A nanobody against human calsequestrin-2

The surface that this nanobody covered was made of lysine-rich helices with a few hydrophobic side chains among them, next to a strand and loops that offered backbone groups and acidic residues. It belongs to calsequestrin-2, the calcium-storage protein of heart muscle.

Target sequence: LNFPTYDGKDRVVSLSEKNFKQVLKKYDLLCLYYHEPVSSDKVTQKQFQLKEIVLELVAQVLEHKAIGFVMVDAKKEAKLAKKLGFDEEGSLYILKGDRTIEFDGEFAADVLVEFLLDLIEDPVEIISSKLEVQAFERIEDYIKLIGFFKSEDSEYYKAFEEAAEHFQPYIKFFATFDKGVAKKLSLKMNEVDFYEPFMDEPIAIPNKPYTEEELVEFVKEHQRPTLRRLRPEEMFETWEDDLNGIHIVAFAEKSDPDGYEFLEILKQVARDNTDNPDLSILWIDPDDFPLLVAYWEKTFKIDLFRPQIGVVNVTDADSVWMEIPDDDDLPTAEELEDWIEDVLSGKIN

Starting nanobody: QVQLQESGGGLVQAGGSLRLSCTTSGFKIDRYAFSWFRQAPGEEREFVGAITWSGDNLDYADSVKGRFTISRDNAKNTFYLQMNSLKTEDTAVYYCAKSRYQYFDLTPSMYDYWGQGTQVTVSS

All structures and all changes in binding described here came from prediction, not measurement. Residues are numbered sequentially along each chain, with no antibody numbering scheme.

In the starting model, the binder's CDR3 rested Y103 against target F20, L24 and L84, and F104 against target K83. CDR2 ran along target K82 to D87, while CDR1 met target D98 and R99 and several glutamates.

The first design combined W53N and D59Y in CDR2 and underperformed the starting nanobody in silico. Binder W53 had rested on target T100 and hydrogen-bonded to the backbone of L84, while binder D59 had formed a salt bridge with target K82. The variant could not be placed reliably on the target. Losing either the large ring or the charge may have been responsible, and neither replacement was kept.

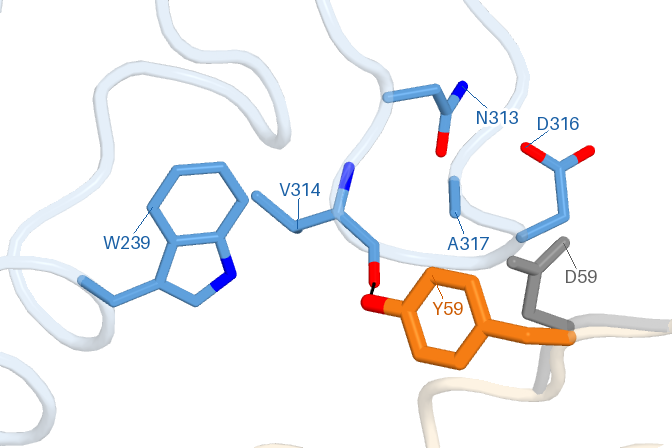
D59Y near target W239, N313 and D316, with the old binder laid onto the new pose; close-ups show the old side chain in gray, the new one in orange and target residues in blue. Each close-up shows one of several predicted models, with close polar atoms joined by dashes; the text follows the consensus of the predictions, so the two can differ.

Next, D56T in CDR2 and Q102T in CDR3 were together predicted to diminish binding relative to the start. Binder D56 had sat near the like charge of target D87, and binder Q102 had hydrogen-bonded to the backbone of target G97 and R99. Threonine may have been too short to reach that backbone, but the new pose was too uncertain to tell.

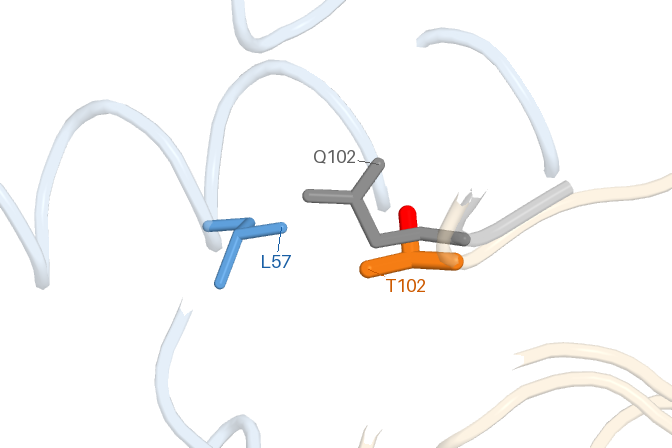
Q102T and target L57, with the old binder laid onto the new pose.

A design pairing D56N with Y101E in CDR3 also underperformed the start in silico. It removed the negative charge near target D87 but added one at binder position 101, where tyrosine had only grazed target K25. No dependable pose emerged, so the contacts left the result unexplained.

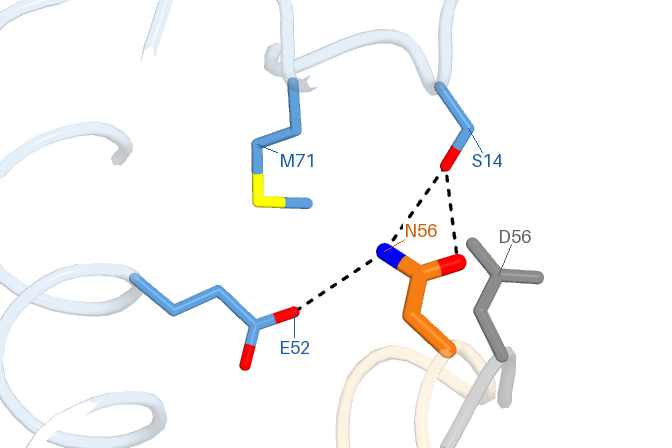
D56N with target S14, E52 and M71, the old binder superimposed on the new pose.

The CDR2 replacements D56S and L58T were predicted to boost binding over the start. Binder S56 hydrogen-bonded to target D87, putting a hydroxyl where two carboxylates had faced each other. Binder T58 made a backbone hydrogen bond to target K82, which the leucine had scarcely reached, although binder K28 lost its salt bridge to target E162. Turning a repulsion into a hydrogen bond plausibly helped, but the two replacements were not tested separately. Both were carried forward in the best design so far.

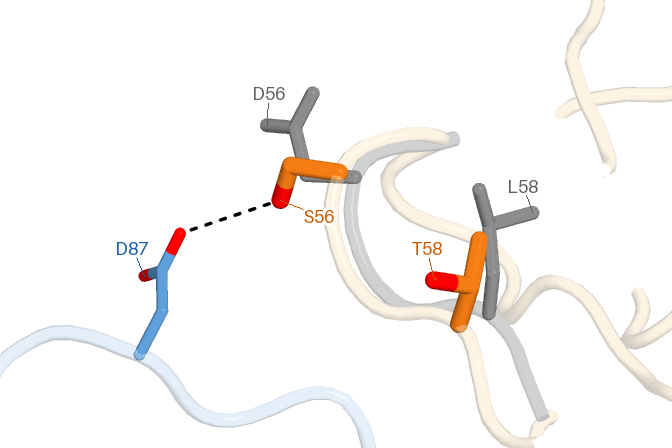
L58T and D56S, with target D87.

On that background, M110D in CDR3 gave a large predicted boost to binding. Methionine had made only marginal contact with target K21, whereas aspartate formed a salt bridge with it. Nearby, binder D105 settled against K21 and gained a salt bridge to target K83, and binder F104 gained a hydrogen bond between its backbone and that of K83. The bond from binder T58 to target K82 was lost. An added carboxylate appeared to suit these lysines and to seat the loop more closely. This became the best design so far.

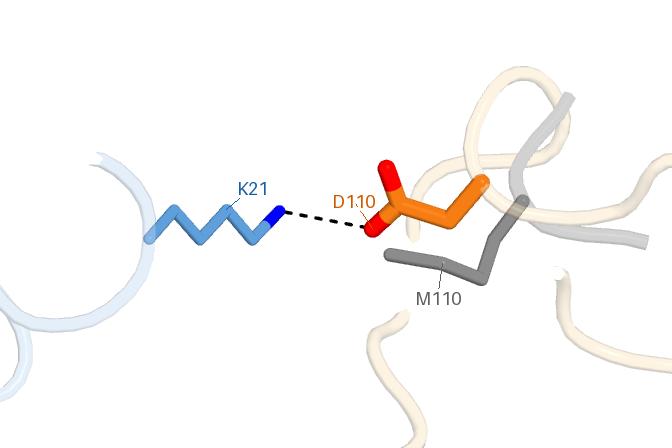
M110D beside target K21.

Changing the same position again, D110Q, was predicted to diminish binding. Glutamine hardly reached target K21, and the contacts recently gained by binder F104 and D105 disappeared, though the T58 bond returned. Polarity without charge seemed insufficient here, and D110 stayed.

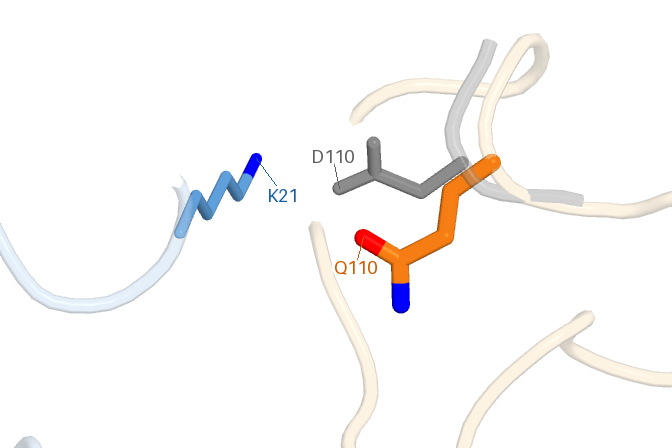
D110Q beside target K21.

With Y103D in CDR3, the nanobody underperformed the best design so far by a wide margin in silico. The tyrosine had lain against target F20, K21, L24 and L84, and without it the binder found no trustworthy pose. Despite the lysines around it, this patch is mostly hydrophobic, so a small charged group probably could not stand in for the ring.

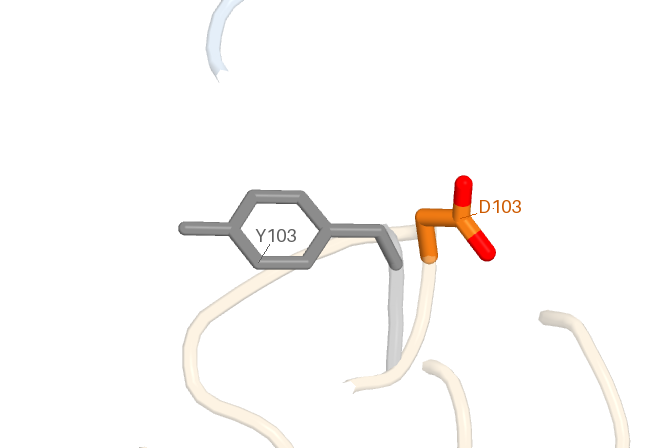
Y103D, with the old binder laid onto the new pose and no target residue close enough to be drawn.

Y32T in CDR1, together with D59W in CDR2, was predicted to diminish binding sharply. Binder Y32 had touched and hydrogen-bonded to target D98, and binder D59 had paired with target K82. Threonine lacks the reach of tyrosine and tryptophan cannot form a salt bridge, but with an unreliable pose the loss could not be assigned to either. Both were set aside.

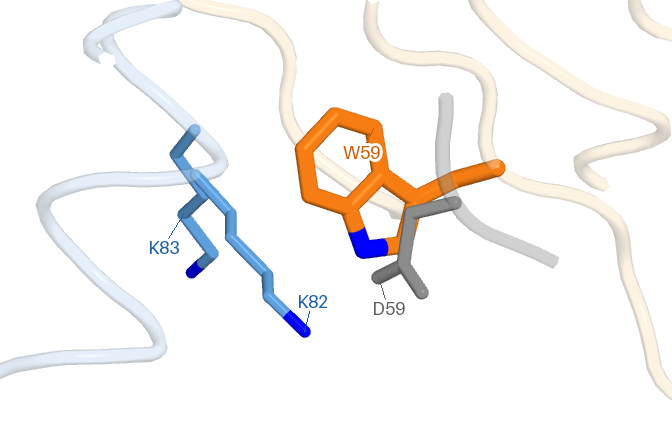
D59W with target K82 and K83.

The single replacement D110W greatly underperformed the best design so far in silico. Tryptophan lay against target K21 and K25, but the salt bridge was gone. Binder Y103 and D105 no longer pressed on K21, and binder F104 lost its backbone bond to target K83. New CDR2 contacts did not compensate. Taken with methionine and glutamine, this suggested that position 110 needed negative charge more than contact area.

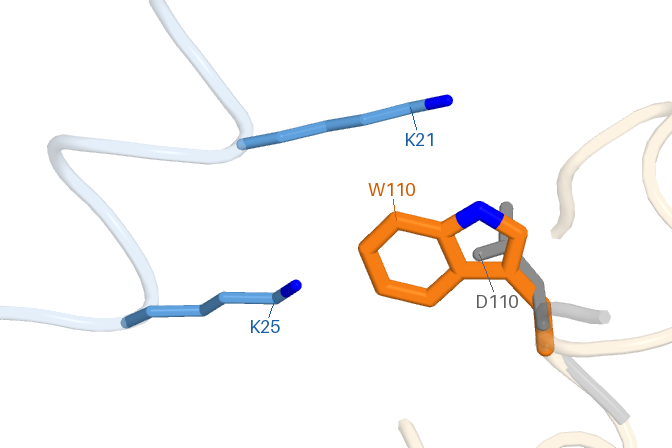
D110W with target K21 and K25.

A design with one replacement in each CDR, K28N, T52A and D105Y, was predicted to diminish binding greatly. Binder K28 had formed a salt bridge with target E212, binder T52 had rested on target G85, and binder D105 had bridged target K21 and K83. Removing these charge pairs was a plausible cause, though the pose was uncertain and no replacement was isolated. None was kept.

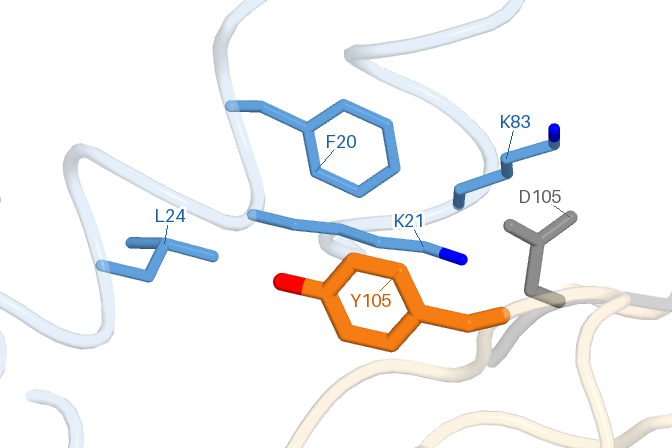
D105Y with target F20, K21, L24 and K83.

The combination of T52S, Q102R and L106Y slightly outperformed the best design so far in silico. In CDR3, R102 kept the glutamine's hydrogen bonds to the backbone of target G97 and R99, and its longer side chain also touched L95 and bonded to T100. Binder Y106 lay against target K79 and K83, where leucine had made no lasting contact; aromatic rings often sit well along lysine side chains. In CDR2, S52 only brushed target K82 and G85, and binder S54 took over from N57 in bonding to the G85 backbone. The small gain belonged to the set as a whole, and all three were carried forward.

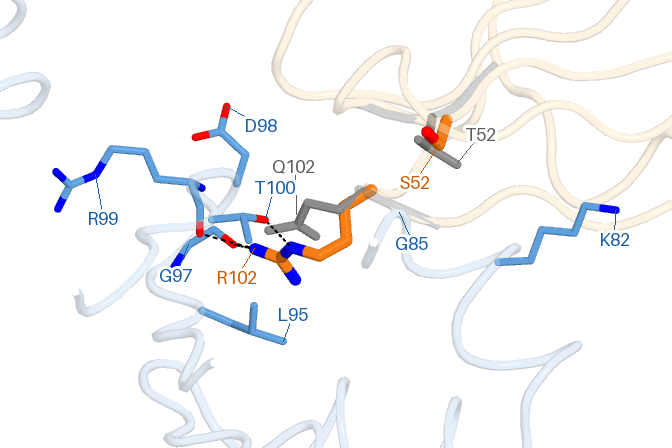
Q102R and T52S, with target K82, G85, L95 and G97 to T100.

Made on this new background, F104Q in CDR3 was predicted to diminish binding steeply. Glutamine preserved the backbone hydrogen bond and the contact with target K83, but lacked the phenylalanine's contact with K82. The ring probably mattered as a broad nonpolar cover for both lysines, and it was retained.

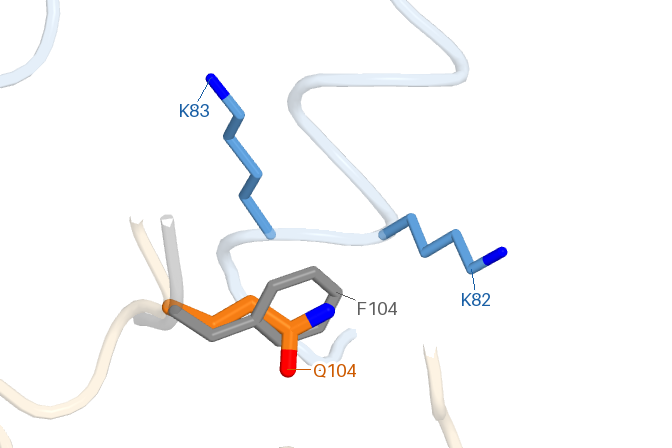
F104Q with target K82 and K83.

The CDR1 replacement Y32R underperformed the best design so far in silico. Arginine still touched target D98 and exchanged the tyrosine's hydrogen bond for a salt bridge, so the contacts did not explain the loss. Binder R31 already paired with D98, and a second positive charge near target R99 may have been unfavorable. Tyrosine stayed.

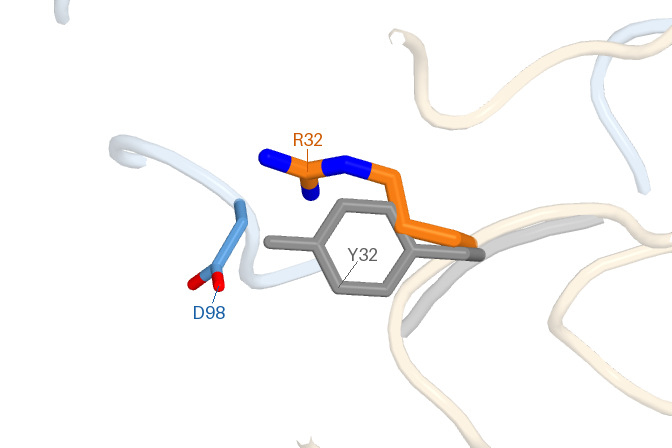
Y32R beside target D98.

At the neighboring position, R31Y left predicted binding essentially unchanged. Tyrosine lay against target D98 and R99 as arginine had, giving up both the salt bridge to the former and the repulsion from the latter. Binder K28 meanwhile gained contacts with target E162, E165 and H166. These effects may have cancelled, and R31 was kept.

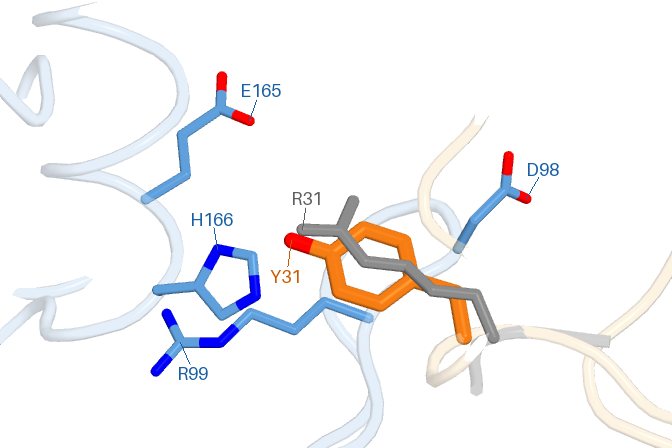
R31Y with target D98, R99, E165 and H166.

The best design overall carried T52S, D56S, L58T, Q102R, L106Y and M110D. It far outperformed the starting nanobody in silico, and its interface was modelled with confidence.

Final sequence: QVQLQESGGGLVQAGGSLRLSCTTSGFKIDRYAFSWFRQAPGEEREFVGAISWSGSNTDYADSVKGRFTISRDNAKNTFYLQMNSLKTEDTAVYYCAKSRYRYFDYTPSDYDYWGQGTQVTVSS

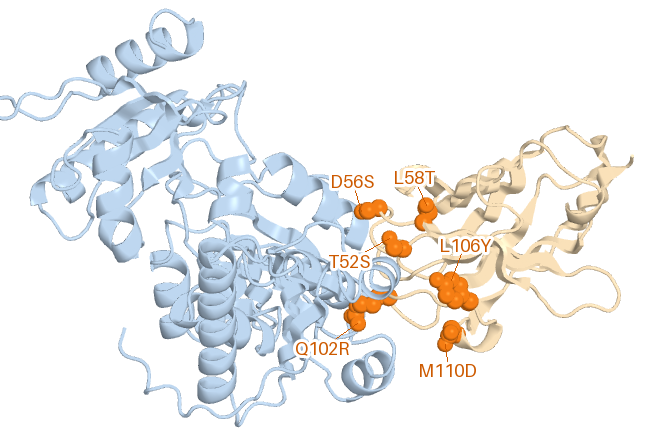
The whole final complex, with the target in pale blue, the binder in pale orange and side chains that differ from the start as orange spheres.

On this surface, the predictions favored a CDR3 that combined aromatic and acidic side chains, each in its own place. Single replacements gave the clearest support to binder Y103 on target F20, L24 and L84, binder F104 across target K82 and K83, and binder D110 opposite target K21. In CDR1, tyrosine was preferred to arginine at position 32, facing target D98, while position 31 accepted either.

Grouped replacements gave weaker support to keeping binder W53 and the acids D59 and D105 beside the target's lysines. The same held for a small hydroxyl at binder position 56 near target D87, a long hydrogen-bond donor at 102 and a ring at 106. The changes to avoid, by these predictions, were trading the central aromatic rings for polar groups, neutralizing position 110, and adding bulk or a salt bridge on the assumption that any new contact would help.